Editing a nanobody against an AraC-type helix-turn-helix protein

The target is a bacterial AraC-type helix-turn-helix protein, or one domain of it: MSASSFHKHFRAVTSLSPLQFQKQLRLIEARRLMLAAGNTASSAAFAVGYESVPQFTREYRRMFGLPPARDMEAAKEKVRAAA

The starting nanobody, numbered sequentially rather than by an antibody scheme: QVQLQESGGGLVQAGGSLRLSCAASGNISNIVMMGWYRQAPGKEREFVAGILSDGGTFYADSVKGRFTISRDNAKNTVYLQMNSLKPEDTAVYYCAVIRRISSSPLDFNVYWGQGTQVTVSS

A model of the two together, with the target as the first chain:
């Protein structure tokens, strides 16, 4: 076992890095804003703390598999198919 | 707070399948996401799969096409169907629940299960 400070060991035992987890939470919240509140991709990105819409779009696509506009189309299609 | 009960781990041959489940109880209001993370020895915990309150699902690239997350809303239970398992899928799998605690943006609590071991032998 590699030697590490108490804080580093505690973090390795308990969870993800805080920064990685915060990115997931921001993207989850942005998706909700677009679906529920009608936000554009840029206004959702800004609301959750992104300064760059291109960066938001890349990270969104990495997480959800689609860029924001395509993901919103797919979500609306699922709602129509279930109705 | 939120209690998480995980089950379904075990030992399986490469190419095999397992199904994990995680039941959430306690204060289960305002759940925004339920999902799975995993941690192999000596590595950081990594995301595997998540399902959002609107039914949207998302996966880590390494498991896409092989793993399927689903949820029974009546039981607040999330499932992870793991097919075509590989030795590199060996890890402790943790259930996670993300709950919104206020109307403020990004005001979430995260709850973790105890973990269940999945071992995939070659």
């Amino acid at each position: 076992m590699s030697a590490s400070s108490f804080h580093k060991h505690f973090r390795a035992v308990t969870s993800l890095s805080p920064l990685q987890f915060q990115k997931q939470l921001r993207l989850i919240e942005a998706r909700r804003l677009m679906l529920a509140a009608g936000n554009t991709a840029s206004s959702a990105a800004f609301a959750v703390g992104y300064e760059s819409v291109p960066q938001f779009t890349r990270e969104y696509r990495r997480m959800f598999g689609l860029p924001p506009a395509r993901d919103m189309e797919a979500a609306k299609e699922k709602v129509r198919a279930a109705a | 707070q939120v209690q998480l009960q995980e089950s379904g781990g075990g030992l399986v041959q490469a190419g095999g399948s397992l199904r994990l489940s995680c039941a959430a109880s306690g204060n289960i209001s305002n759940i925004v996401m339920m999902g799975w993370y995993r941690q192999a020895p000596g590595k950081e915990r990594e995301f595997v799969a998540g399902i959002l309150s609107d039914g949207g699902t998302f996966y880590a690239d390494s498991v896409k096409g092989r793993f399927t997350i689903s949820r029974d809303n009546a039981k607040n239970t999330v499932y992870l169907q793991m097919n075509s398992l590989k030795p590199e899928d060996t890890a402790v799998y943790y259930c996670a629940v993300i709950r919104r605690i206020s109307s403020s943006p990004l005001d979430f609590n995260v709850y973790w299960g105890q973990g269940t071991q999945v071992t995939v032998s070659s």

All structures, and all gains and losses of binding, are computed predictions rather than measurements.

1. The first step makes G56→L in the nanobody's CDR2, where glycine has no lasting contact with the target. The variant is predicted to bind more tightly. The leucine rests against target R31 and F64, and the binding pose shifts. A nonpolar side chain probably helps by covering the phenyl ring and the hydrocarbon stem of the arginine. This design becomes the template, the best so far, which is edited until another surpasses it.

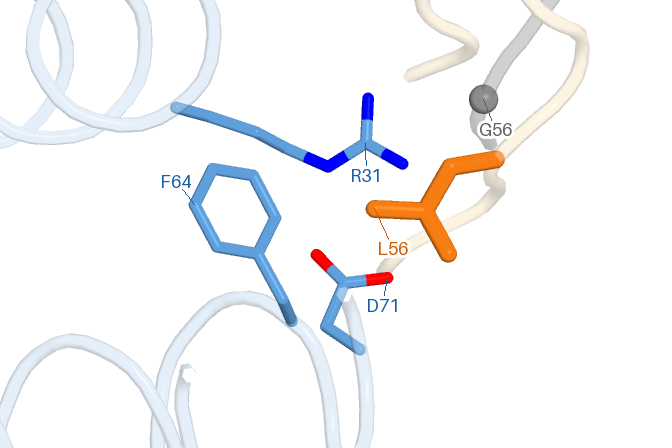
G56→L near target R31, F64 and D71, with the old side chain gray, the new one orange and target residues blue. Here and below, any dashes link polar atoms that lie close in one sampled model; the discussion ignores those that don't recur across predictions.

2. This step pairs F58→V in CDR2 with R100→E in CDR3. F58 lies against target M63 and F64, while R100 forms a salt bridge with target E29 and presses against the like-charged R32. Together the edits are predicted to be very harmful, and the template stands. No reliable complex emerges. Shrinking a hydrophobic contact and reversing a charge could each be costly, and this step cannot separate them.

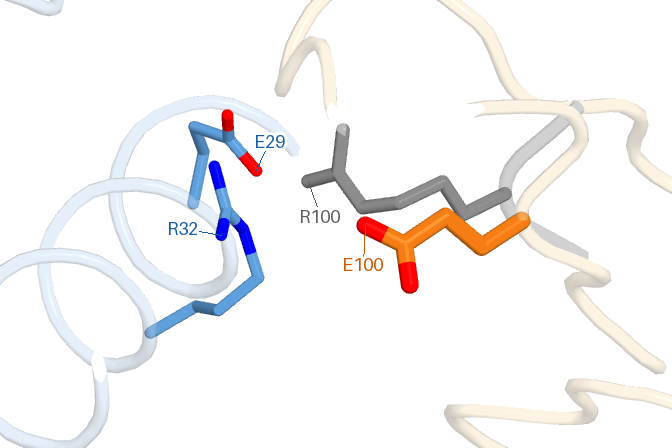
R100→E, overlaid on the template's pose, with target E29 and R32.

3. T57→G removes a CDR2 side chain that only grazes target F64. The edit is predicted to be harmless, with binding about unchanged, and is not carried forward. Glycine makes no lasting contact, while the nanobody's V32 now meets target I28. The threonine apparently contributes little.

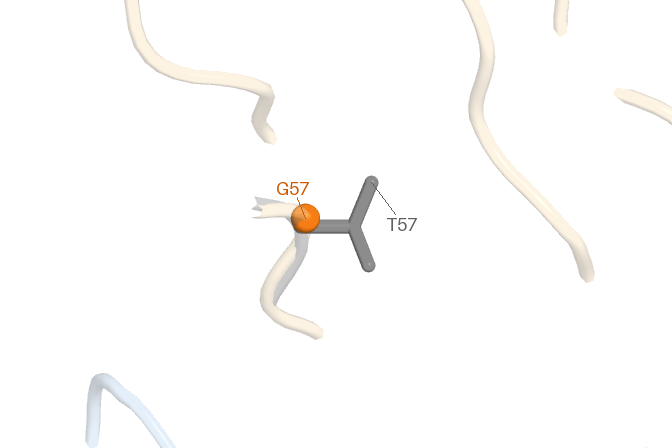
T57→G, with no target residue close enough to be drawn.

4. L52→W enlarges a CDR2 residue that nestles against target I28, R31 and F64. The variant is predicted to bind far more weakly and is discarded. Its placement on the target is uncertain. Tryptophan is also hydrophobic, so the likely problem is fitting a broad, rigid ring where a branched side chain sat.

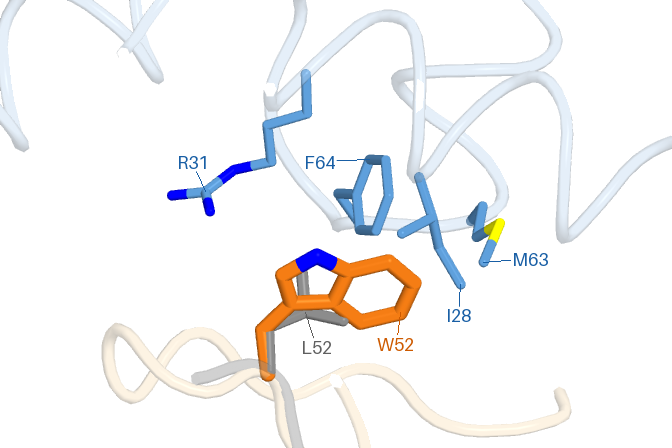
L52→W, overlaid on the template's pose, with target I28, R31, M63 and F64.

5. F58→H changes the CDR2 ring that covers target M63 and F64. This edit is predicted to be very harmful and is dropped. The model yields no dependable pose. Histidine is smaller and more polar, and probably makes a poor partner for these two nonpolar side chains.

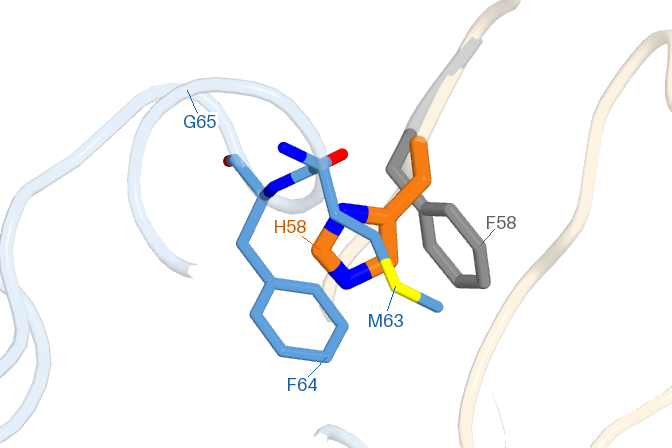
F58→H, overlaid on the template's pose, with target M63, F64 and G65.

6. L56→F revisits the CDR2 leucine that touches target R31 and F64. Tighter binding is predicted, and the variant becomes the template. Phenylalanine keeps both contacts and also reaches L66 in a target loop. Its larger, flat face probably covers more of this nonpolar patch and suits the neighboring arginine.

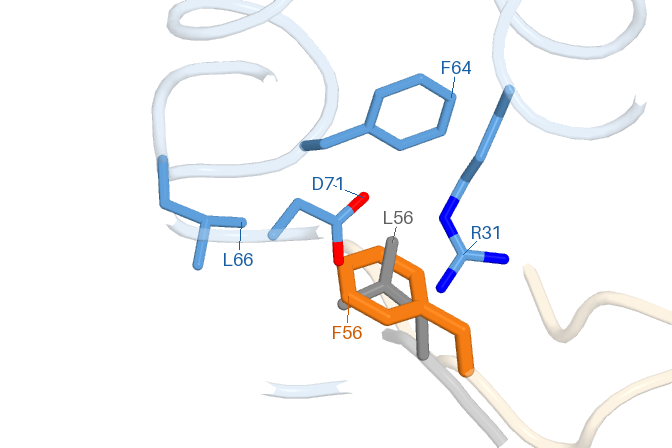
L56→F with target R31, F64, L66 and D71.

7. Two leucines become charged: L52→D in CDR2 and L106→K in CDR3. L52 contacts target I28 and R31, and L106 lies along target R26 and E29. The pair is predicted to bind much more weakly, so both leucines stay. No credible pose is found. Although each new charge has a possible partner, R31 for aspartate and E29 for lysine, the leucines seem to use the hydrocarbon parts of these residues. Either edit could be responsible.

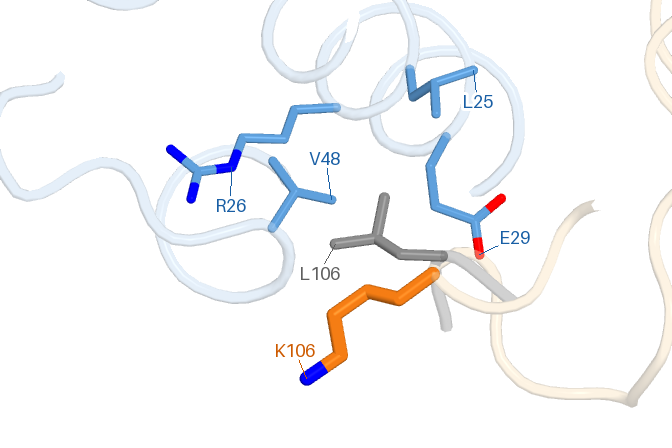
L106→K, overlaid on the template's pose, with target L25, R26, E29 and V48.

8. F56→L is combined with F108→E in CDR3. F56 touches target R31, F64 and L66, and F108 rests on target L25 and E29. The combination is predicted to be very harmful and is rejected. The complex can no longer be modelled with confidence. Since F56→L alone just restores the template of step 1, the extra damage points to F108→E, which would put a negative charge against both a leucine and another glutamate.

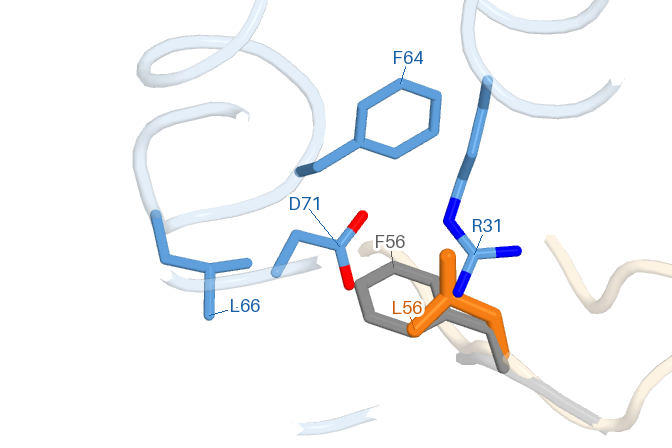
F56→L, overlaid on the template's pose, with target R31, F64, L66 and D71.

9. L52→H places an imidazole ring where the CDR2 leucine meets target I28 and R31. Much weaker binding is predicted, and the template is unchanged. The pose is again unreliable. Histidine is far smaller than tryptophan, so bulk alone is unlikely to explain both results; this site seems to favor leucine's shape and nonpolar character.

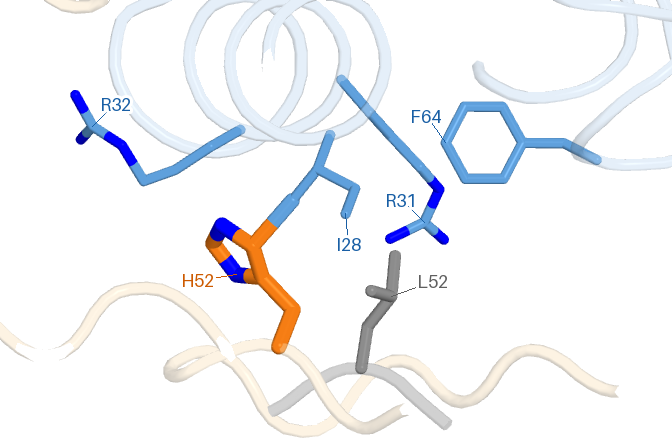
L52→H with target I28, R31, R32 and F64.

10. F56→R replaces the CDR2 ring lying on target R31, F64 and L66. The edit is predicted to be strongly harmful and is set aside. No trustworthy arrangement of the two proteins results. Arginine would bring a positive charge close to R31 and probably covers the nonpolar residues less well.

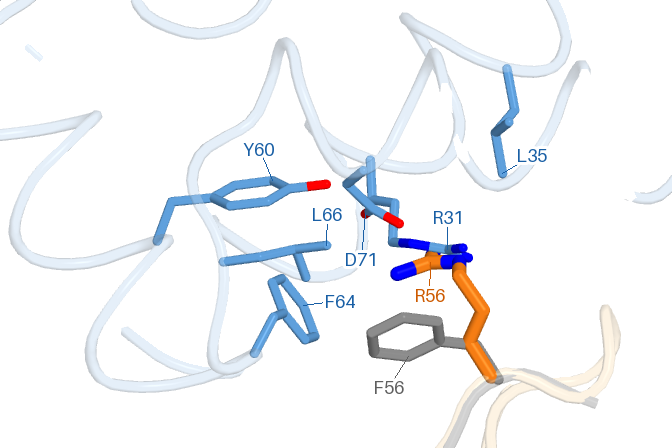
F56→R, overlaid on the template's pose, with target R31, L35, Y60, F64, L66 and D71.

11. L52→W is now joined by P105→E in CDR3. The leucine contacts target I28 and R31, whereas the proline merely brushes target E29. This variant is predicted to bind far more weakly and is not kept. Its pose remains unresolved. Tryptophan alone had the same effect in step 4, so little can be learned about the glutamate.

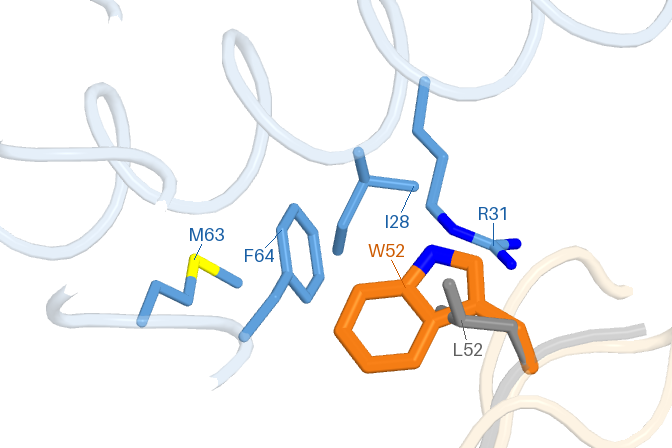
L52→W, overlaid on the template's pose, with target I28, R31, M63 and F64.

12. F56→Y adds a hydroxyl to the CDR2 ring that touches target R31, F64 and L66. The edit is predicted to be very harmful, so phenylalanine stays. Tyrosine still meets R31 and F64 and hydrogen-bonds to the F64 backbone, but it loses L66. Accommodating the polar tip may draw the ring away from its best position, though the contacts do not fully explain so large a loss.

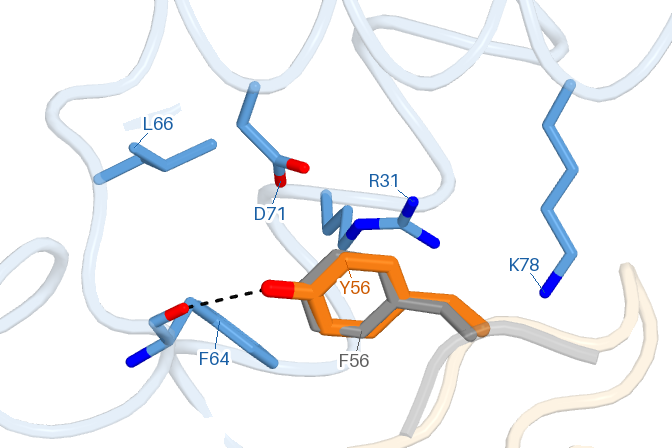
F56→Y with target R31, F64, L66, D71 and K78.

13. F56→P exchanges the same ring, with its contacts to target R31, F64 and L66, for proline. The variant is predicted to bind much more weakly and is discarded. Only a faint contact with R31 remains. Proline probably cannot reach the patch, and it may also distort the CDR2 backbone.

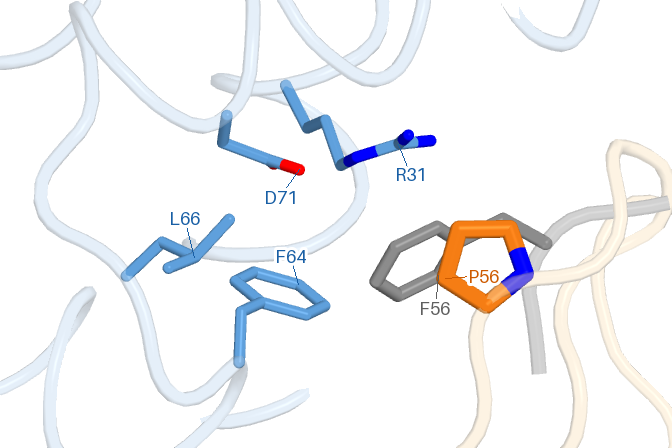
F56→P with target R31, F64, L66 and D71.

14. Y59→V in CDR2 accompanies P105→S in CDR3. The old residues only skim target M63 and E29, respectively. The pair is predicted to be harmful, and the template holds. Neither new residue keeps a lasting contact. In the nanobody framework, R45 loses its backbone hydrogen bond to target S15, and F47 parts from target Q24. One or both edits may act indirectly, by altering how the nanobody sits.

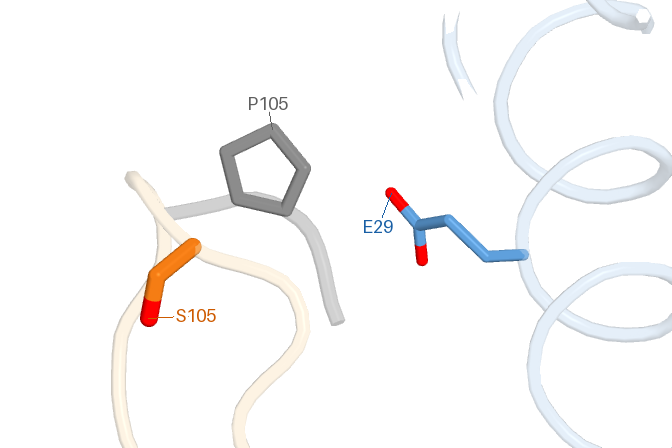
P105→S with target E29.

15. L52→Y puts a phenol ring in place of the CDR2 leucine that contacts target I28 and R31. Far weaker binding is predicted, and leucine is retained. Tyrosine touches I28, R31 and R32 and hydrogen-bonds to the I28 backbone, but the pose shifts. Nanobody V32, V110 and W112 gain contacts with target R32, L25 and F21, respectively. Meanwhile, the salt bridges from nanobody D54 to target R31 and from R100 to E29 break, and F56 leaves target L66. The ring appears to fit only by displacing more valuable interactions.

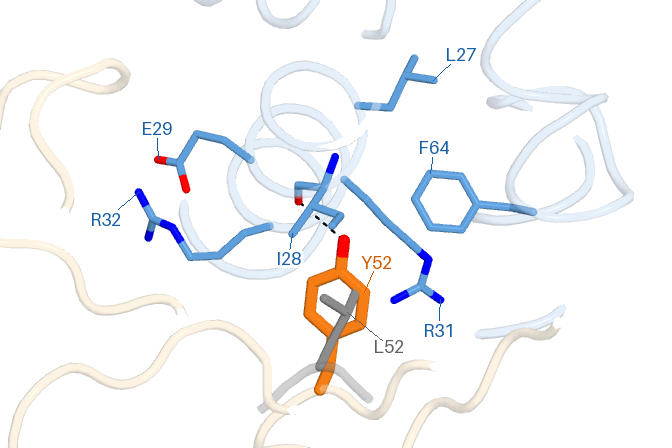
L52→Y with target L27, I28, E29, R31, R32 and F64.

16. F56→L and F108→L turn two rings into leucines. The first, in CDR2, covers target R31, F64 and L66; the second, in CDR3, covers target L25 and E29. The variant is predicted to bind more weakly and is not adopted. L56 misses L66, but L108 keeps both partners, and the backbone of nanobody L106 gains a hydrogen bond to E29. Undoing step 6 could account for the decline. Compared with step 8, position 108 tolerates leucine much better than glutamate, probably because it remains nonpolar.

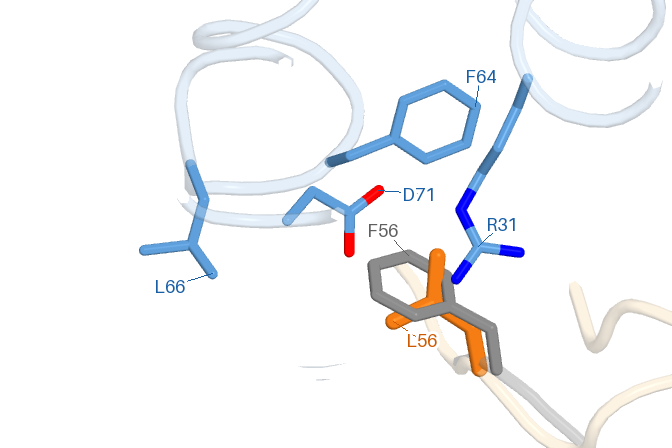
F56→L with target R31, F64, L66 and D71.

17. F58→P in CDR2 comes with I98→V in CDR3. F58 lies on target M63 and F64, and I98 on target F21 and L25. The edits are predicted to be very harmful together, and neither is kept. Proline retains only M63, and valine only L25. Nanobody R45 also loses its backbone bond to target S15, L52 loses R31, and F56 loses L66. Shortening two hydrophobic side chains probably loosens the whole interface, although their shares are unknown.

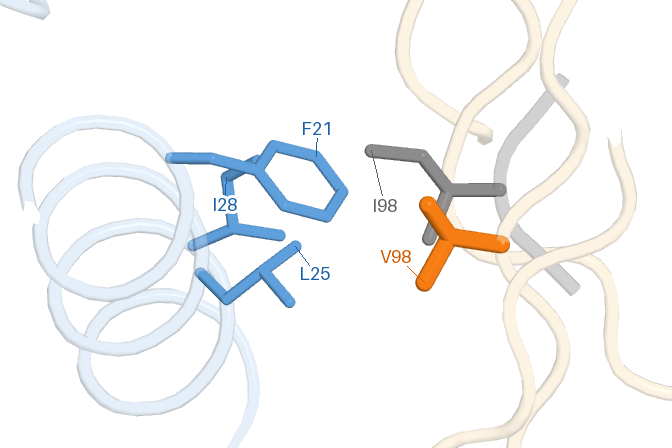
I98→V with target F21, L25 and I28.

18. V32→E in CDR1 is paired with P105→I in CDR3. The valine has no lasting target contact, and the proline just grazes target E29. The pair is predicted to be helpful and gives the new template. I105 settles against target L33, E32 lightly touches target R32, and the backbone of nanobody L106 hydrogen-bonds to E29. Added nonpolar contact, a freer loop backbone and charge attraction are all plausible contributors, but neither edit is tested alone.

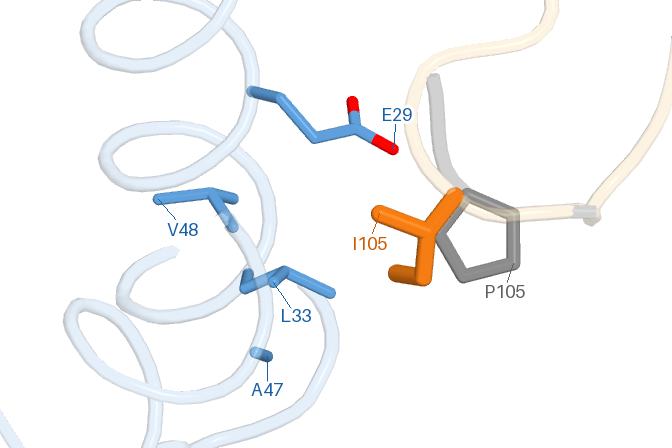
P105→I with target E29, L33, A47 and V48.

19. R100→E reverses the charge of the CDR3 arginine that pairs with target E29 and leans on target R32. The variant is predicted to bind more weakly, so arginine stays. Glutamate does form a salt bridge with R32, but the one with E29 is gone. Nanobody M33 also loses target I28, and the backbone bonds from R45 to target S15 and from L106 to E29 disappear. Pairing with E29 seems to seat the nanobody better, despite the nearby like charge. This milder loss, though on a later template, suggests that F58→V contributed in step 2.

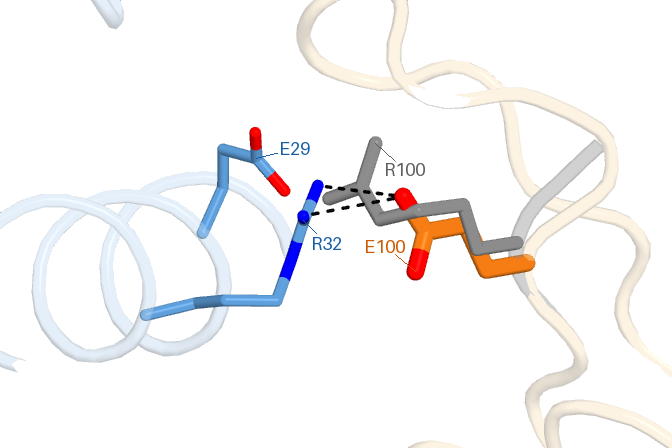
R100→E with target E29 and R32.

The best design is that of step 18. It carries V32→E, G56→F and P105→I, has a confidently modelled interface, and is predicted to bind far more tightly than the starting nanobody.

Its sequence is: QVQLQESGGGLVQAGGSLRLSCAASGNISNIEMMGWYRQAPGKEREFVAGILSDGFTFYADSVKGRFTISRDNAKNTVYLQMNSLKPEDTAVYYCAVIRRISSSILDFNVYWGQGTQVTVSS

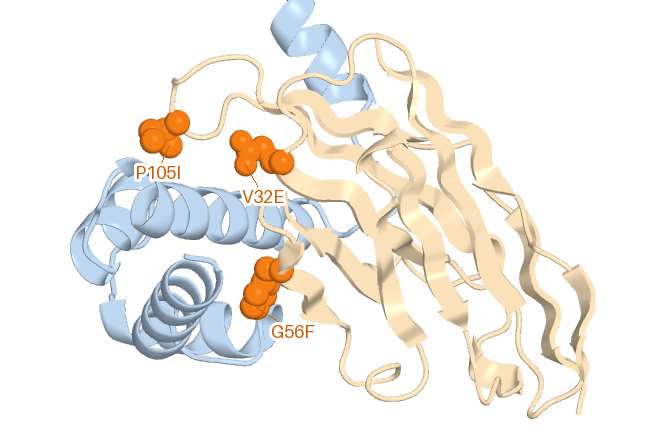
The final complex, with the target pale blue, the nanobody pale orange and the side chains that differ from the start as orange spheres.

The predictions favor a binder that covers this target with closely fitted nonpolar side chains. In CDR2, that means leucine at 52 against target I28 and R31, phenylalanine at 56 across R31, F64 and L66, and phenylalanine at 58 on M63 and F64. In CDR3, they favor retaining hydrophobic I98, L106 and F108 around target L25, R26 and E29. I105, which reaches target L33, is favored jointly with E32 in CDR1.

Polar contacts complete the modelled interface: nanobody R100 pairs with target E29, and D54 with target R31. Framework residues Y37, Q39, R45, F47 and W112 engage target S15, L16, F21 and Q24, but these positions, like D54, were never varied.

The predictions argue against rings or charge at 52; tyrosine, arginine or proline at 56; smaller or more polar residues at 58; and glutamate at 100 or 108. On this surface, a new hydrogen bond or salt bridge is not expected to pay when it disturbs the surrounding fit.